Designing a minibinder against a DUF922 protein from Mesonia

The binder covers an exposed strand edge on its target, a DUF922 domain-containing protein from Mesonia, together with the neighbouring helices and loops. It is a 68-residue minibinder whose first strand pairs with that edge while its helix lies against a target helix.

Target sequence: MRNISFILFFFGSFLGIAQENEEKLYWSETTLTWKDFKGKPDPTNPYQANTYSGFSFSWSLQNDADGRKFVYEIKSYFLPNQSWVKDGKETDYLLNHEQLHFDISDYYARKFNQELIDFDDSGSLKQVQQRLQKIYQKIENDRQTMQQKYDKETDHSKNKEAQQKWNEKVKDLLSQLPKLKN

Starting binder: MSRFSPYEYYGTIRVGSAELRVRMDRRRGRLTLSIEIRNVEPEDLPEVLEIIATALEFFERLARRLRQ

This is the structural model for those sequences.
């Protein structure tokens, strides 16, 4: 909570400078459309489309004389201005492949949220930071590994049988974890 | 394809009058680290510096992962 107007203005300027002013789409059960892919295709890239998705993690630890308060927020998102599709490739099948990249990011955001429900914020500030960093790093590493495995096994959308197996796998994974609030 | 997946990490720690903010993100294959410290009492500086060192070690580990 920013309780000082001078500090709040200063922090607002810092956040504006440190962040790209870039549109995000948050995950929902309503699927992406090709209109959401606003980025310029990379002509040197051999693949038909590219999805930029991930999750943001914000946390605050207030450590004062009255005790300690830990709060956090996790949201998965898609970046329309960096995500792209090559002209003439806007098929429903390819859209499904790209949507699943976003679904995988949302799955790991849900998984991270579950791990933080009973997060141990006791001990030194160094210990708290290190615990949180370890969880975050494992979740992000696992997300990157699954994203890479997904593209490898589907041959970047070219293997339709593998795509179907991955669609079912990710649907099942998402069903096991509660949706994040948006 | 999901190469160069973005991430955003925002941490804030308040200790007495001091506030520390750490931002780490990856966009377009580039890394950004921003650290802001405010209102630190001189006697708290050793603890504040330890918090910063912990954040730098973490940023290095994230960057090392990206070189794979």
């Amino acid at each position: 909570m920013r309780n000082i107007s001078f500090i709040l203005f200063f922090f607002g300027s810092f956040l504006g400078i440190a962040q790209e002013n870039e549109e995000k789409l948050y995950w929902s059960e309503t699927t992406l459309t090709w209109k959401d892919f606003k980025g310029k295709p990379d002509p040197t890239n051999p693949y038909q489309a590219n999805t930029y998705s991930g999750f943001s993690f914000s946390w605050s630890l207030q450590n004062d004389a009255d005790g300690r308060k830990f709060v956090y927020e996790i949201k998965s998102y898609f970046l329309p201005n960096q995500s792209w599709v090559k002209d003439g490739k806007e098929t429903d099948y390819l859209l499904n492949h790209e949507q699943l990249h976003f679904d995988i990011s949302d799955y790991y955001a849900r998984k991270f949220n579950q791990e933080l429900i009973d997060f141990d914020d006791s001990g030194s500030l160094k210990q708290v930071q290190q615990r949180l960093q370890k969880i975050y790093q494992k979740i992000e590493n696992d997300r990157q590994t699954m994203q890479q495995k997904y593209d490898k096994e589907t041959d970047h959308s070219k293997n339709k049988e593998a795509q179907q197996k991955w669609n079912e796998k990710v649907k099942d994974l998402l069903s096991q974890l509660p949706k994040l609030k948006n | 394809m999901s190469r160069f997946s973005p991430y955003e990490y925002y941490g804030t720690i308040r200790v007495g009058s001091a506030e520390l903010r750490v931002r780490m993100d990856r966009r377009r294959g580039r890394l950004t680290l921003s650290i802001e410290i405010r209102n630190v009492e001189p006697e708290d500086l050793p603890e504040v510096l330890e918090i910063i060192a912990t954040a730098l070690e973490f940023f290095e580990r994230l960057a090392r992962r990206l070189r794979q």

All structures and binding changes here come from computer prediction, and none has been measured. Each step makes substitutions in the parent, the best binder so far, and is judged against it.

Tyr9, on the binder's first strand, packs against the target's Phe57, Trp59 and Tyr136 and hydrogen-bonds to Trp59. How would you characterise the predicted binding of Y9S? It is impaired. Serine keeps only the Phe57 contact, probably because it is too short to reach across this aromatic cluster.

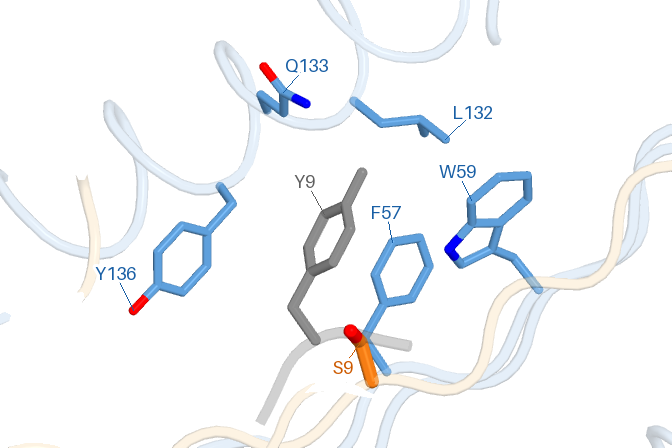
Y9S beside the target's Phe57, Trp59 and Tyr136, with the old side chain gray, the new one orange and target residues blue. The close-ups each come from a single predicted structure, whose polar contacts are dashed; the text counts only contacts that most of the models share.

The binder's Thr12 forms backbone hydrogen bonds with the target's Trp59 and Leu61 and rests on Ser60, while binder Ser34, on the third strand, has no lasting contact. What affinity change is expected for T12K with S34T? None to speak of. Lys12 keeps the same contacts and Thr34 adds none. Backbone pairing plausibly accommodates either side chain at position 12.

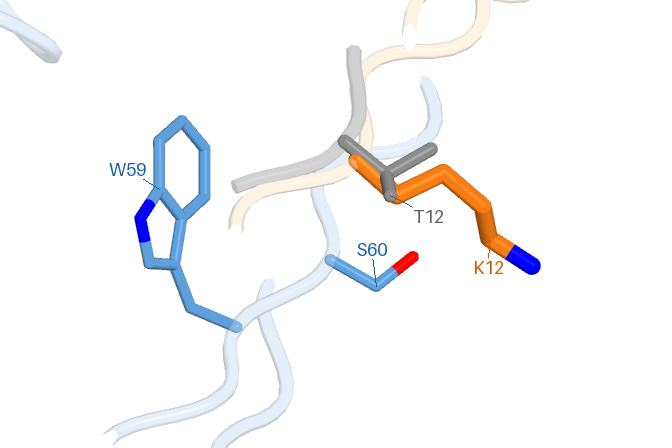
T12K with the target's Trp59 and Ser60.

Glu8, on the binder's first strand, forms a salt bridge with target Lys24, packs against Ser56 and Tyr77, and pairs with Phe57. Arg65, on the binder's helix, hydrogen-bonds to target Asn141. Should E8D with R65L be considered a gain-of-binding variant? No, predicted binding is neutral. Asp8 preserves the salt bridge and adds hydrogen bonds to Tyr77 and the Phe55 backbone, while Leu65 touches Asn141 without bonding. Gains and losses may offset each other.

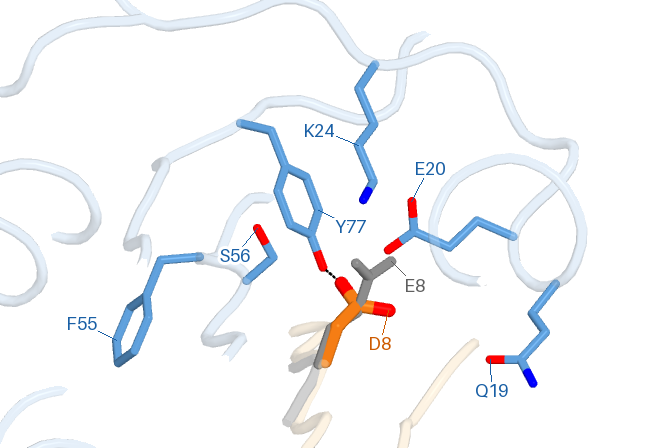
E8D among the target's Lys24, Phe55, Ser56 and Tyr77.

Arg23, on the binder's second strand, grazes target Gln19, and binder Arg28, in a loop, lies against target Gln82. How does modelled binding respond to R23K with R28T? It is severely impaired. The variant cannot be placed reliably on the target, and the modest original contacts do not explain so large a drop.

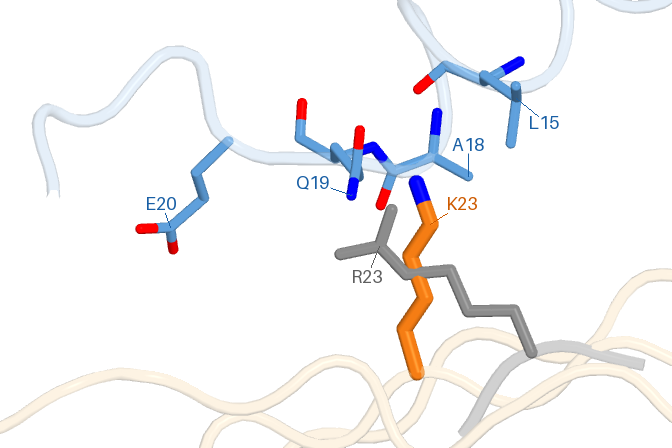
R23K laid onto the parent's pose, near the target's Gln19 and Glu20.

Leu62, on the binder's helix, packs against target Tyr136. What is the expected affinity change for L62E? An increase, and this variant becomes the parent. Glu62 instead contacts Gln137 and hydrogen-bonds to it, while binder Arg65 gains a hydrogen bond to target Gln144. A carboxylate likely suits this polar stretch of the target helix, since it can accept a hydrogen bond and leucine cannot.

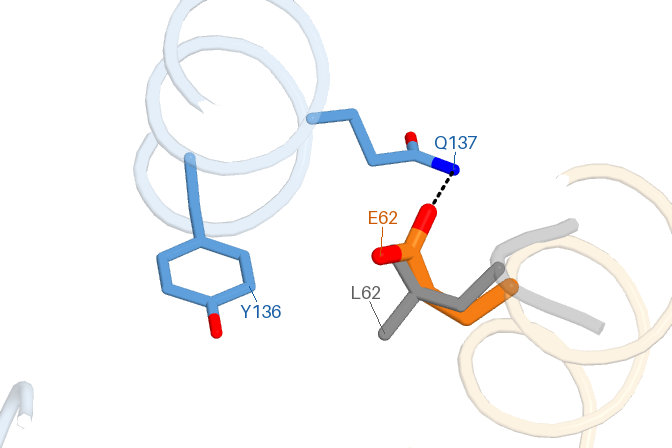
L62E next to the target's Tyr136 and Gln137.

The binder's Arg26, on the second strand, has no stable contact, and its Ile37, on the third, just brushes target Phe9. Does R26V with I37M count as a predicted gain of binding? No, it loses binding. Neither new residue engages the target steadily, and binder Glu8 loses the parent's hydrogen bond to target Tyr77. The effect may be indirect, perhaps through the binder's own sheet.

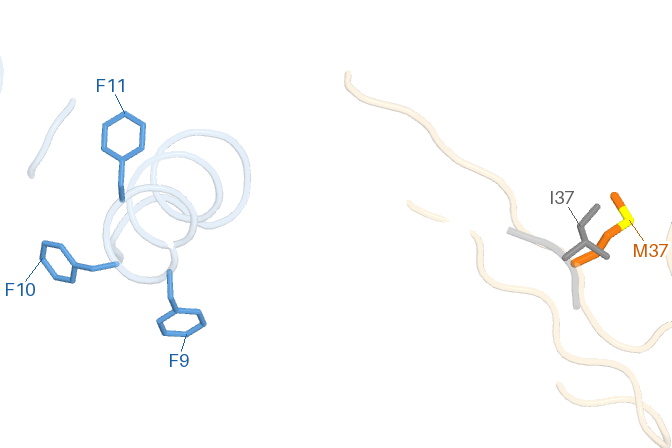
I37M near the target's Phe9, Phe10 and Phe11.

Tyr7, on the binder's first strand, rests against target Tyr136, and binder Ser34 lightly touches target Ile7. How would you describe the computed outcome of Y7W with S34M? Binding is impaired. Trp7 still meets Tyr136 and Met34 reaches target Phe14, but binder Glu62 no longer packs against target Gln137. The extra bulk may disturb the fit, though neither substitution can be singled out.

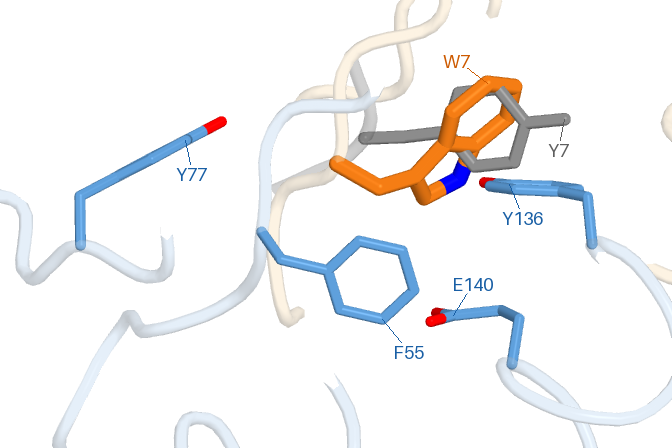
Y7W with the target's Phe55, Tyr77, Tyr136 and Glu140.

Ser5, in the binder's opening loop, skims the target's Ser53 and Arg143, and binder Ile37 has its faint contact with target Phe9. What should happen to predicted affinity with S5E and I37L? Very little. Glu5 forms a salt bridge with Arg143, Leu37 makes no steady contact, and the binder shifts position. An exposed charge pair may gain little over the contacts with water it replaces.

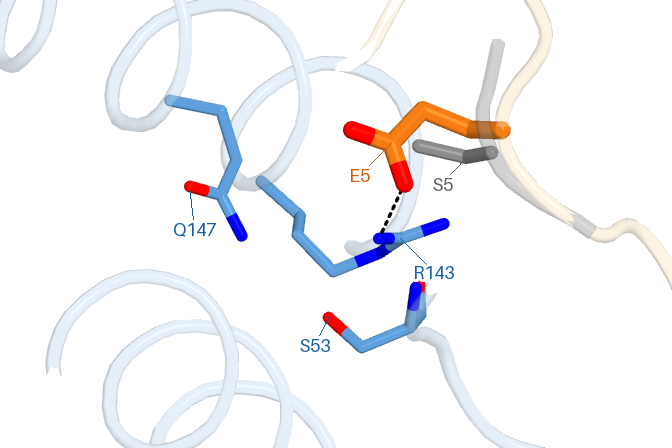
S5E beside the target's Ser53, Arg143 and Gln147.

The binder's Glu8 has its salt bridge to target Lys24 and its hydrogen bond to Tyr77, while Phe59, on the binder's helix, touches target Ile4. Is E8R with F59L expected to gain binding? No, it loses binding. Arg8 keeps the strand pairing and bonds to the Gln19 backbone, but leaves Tyr77 and puts a positive charge near Lys24. Leu59 loses the Ile4 contact. Repulsion fits the earlier tolerance of aspartate at position 8, although F59L may also contribute.

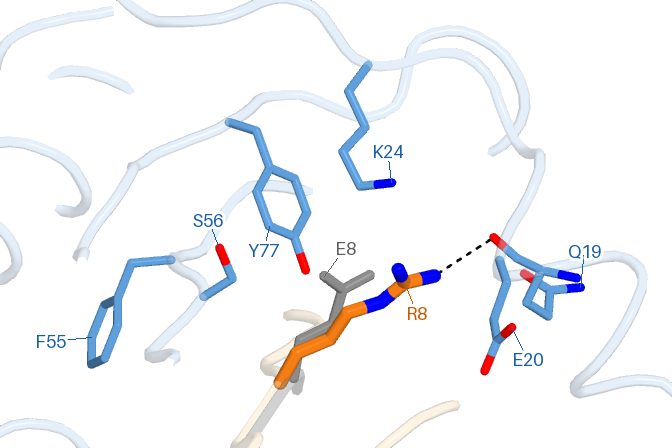
E8R among the target's Gln19, Lys24, Ser56 and Tyr77.

The binder's Tyr10 pairs through its backbone with target Phe57 and Trp59 and lies against Ser58. Binder Glu36, on the third strand, grazes target Phe9. How is predicted binding best characterised for Y10R with E36R? As essentially unchanged. Arg10 retains the tyrosine's contacts, and Arg36 has no lasting partner. As at position 12, the backbone seems to do most of the work.

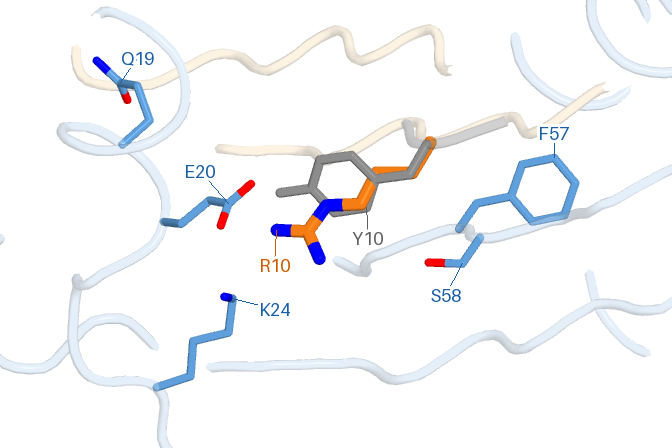
Y10R with the target's Phe57 and Ser58.

Phe58, on the binder's helix, packs against the target's Gln133 and Gln137. What affinity change is expected for F58L? A decrease. Leucine touches both and Tyr136 too, but the binder's Arg61 loses its hydrogen bond to Gln133 and its Glu62 stops packing against Gln137. The broad ring may hold the helices at a spacing that suits these neighbours.

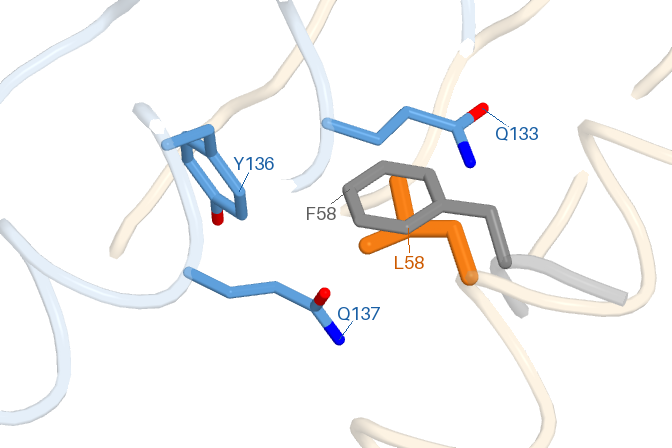
F58L against the target's Gln133, Tyr136 and Gln137.

Pro6, in the binder's opening loop, nestles among the target's Tyr52, Ser53, Gly54, Tyr77 and Leu79. Leu66, late in the binder's helix, has no steady contact. Should P6L with L66D be considered a predicted gain? No, it loses binding. Leu6 only brushes Tyr77, Asp66 finds no partner, and the binder moves. Proline's compact, rigid ring probably fits this niche better, though L66D is not tested separately.

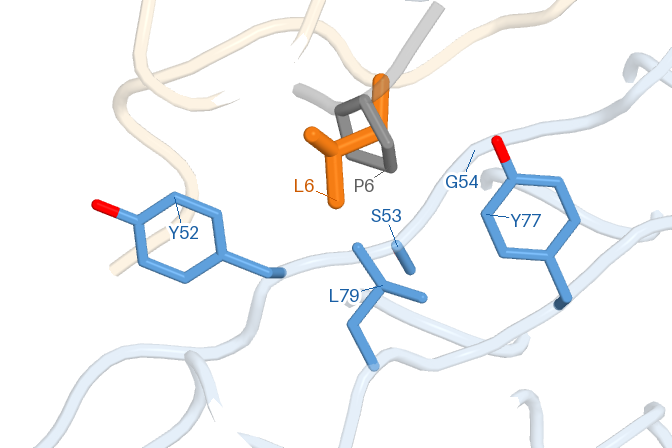
P6L with the target's Tyr52, Ser53, Gly54, Tyr77 and Leu79.

Arg27, on the binder's second strand, forms a salt bridge with target Glu20. What is the modelled binding outcome of R27K? It is about unchanged. Lys27 hardly reaches Glu20, but binder Arg23 takes up a salt bridge with it, which may compensate.

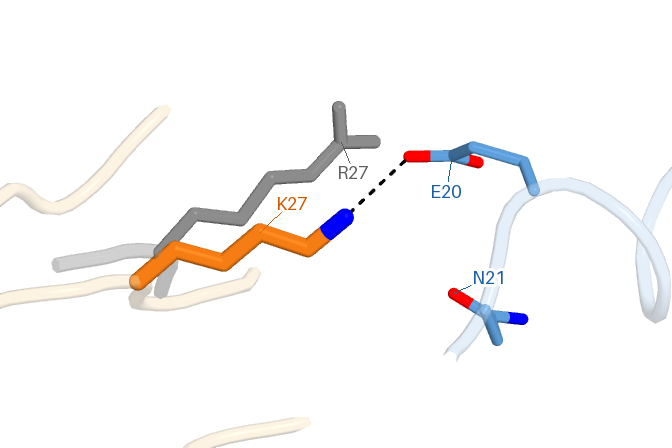
R27K near the target's Glu20 and Asn21.

Glu50, on the binder's helix, lies against target Lys126. How is affinity expected to change with E50W? It decreases. Tryptophan still packs against the lysine, but the binder shifts and its Glu8 loses the hydrogen bond to target Tyr77. A bulky, uncharged ring is probably a poorer neighbour for lysine than a carboxylate is.

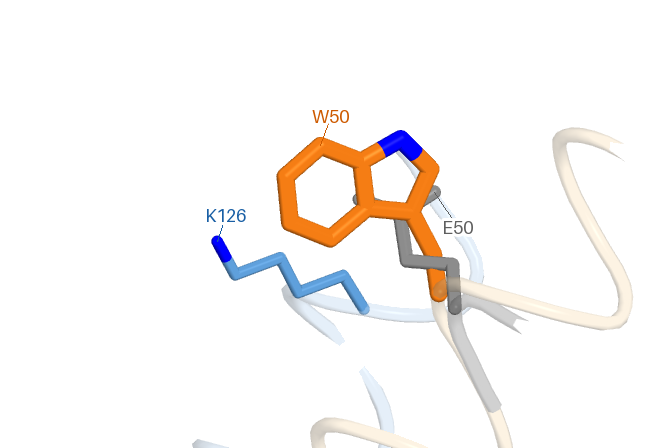
E50W beside the target's Lys126.

Phe4, in the binder's opening loop, packs against target Tyr52, and Gly11, on its first strand, scarcely touches target Trp59. Is F4N with G11A a gain-of-binding variant? Yes, it is predicted to gain binding, and both substitutions are kept. Asn4 largely lets go of Tyr52, Ala11 packs against Trp59, and binder Met1 trades target His156 for Asn45 and Asn50. Alanine may fill a small gap and stiffen the strand, but neither substitution is tested alone.

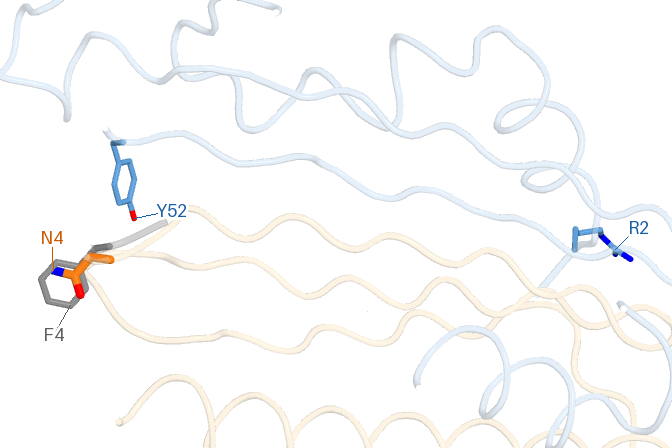
F4N with the target's Arg2 and Tyr52.

This last variant is the best overall. It carries F4N, G11A and L62E, is predicted to bind better than the starting design, and has a confidently modelled interface.

Final binder: MSRNSPYEYYATIRVGSAELRVRMDRRRGRLTLSIEIRNVEPEDLPEVLEIIATALEFFEREARRLRQ

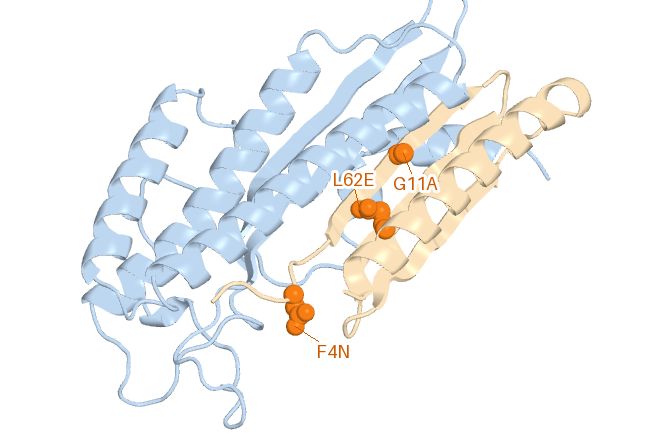
The final complex, with the target pale blue, the binder pale orange and side chains that differ from the start as orange spheres.

The predictions favor a binder that pairs its backbone with the target strand from Phe57 to Leu61. Binder positions 10 and 12 tolerate long basic side chains, whereas position 9 prefers tyrosine to serine against the target's Phe57, Trp59 and Tyr136. Alanine at 11 and asparagine at 4 are favored as a pair. With less certainty, because their substitutions had companions, position 6 suits proline and position 8 an acid facing target Lys24.

Along the binder's helix, the predictions favor phenylalanine at 58 against the target's Gln133 and Gln137, glutamate at 62 to bond with Gln137, and glutamate over tryptophan at 50 beside Lys126. They argue against shrinking the aromatics at 9 and 58, placing positive charge near target Lys24, or replacing the binder's Arg23 and Arg28 together with lysine and threonine.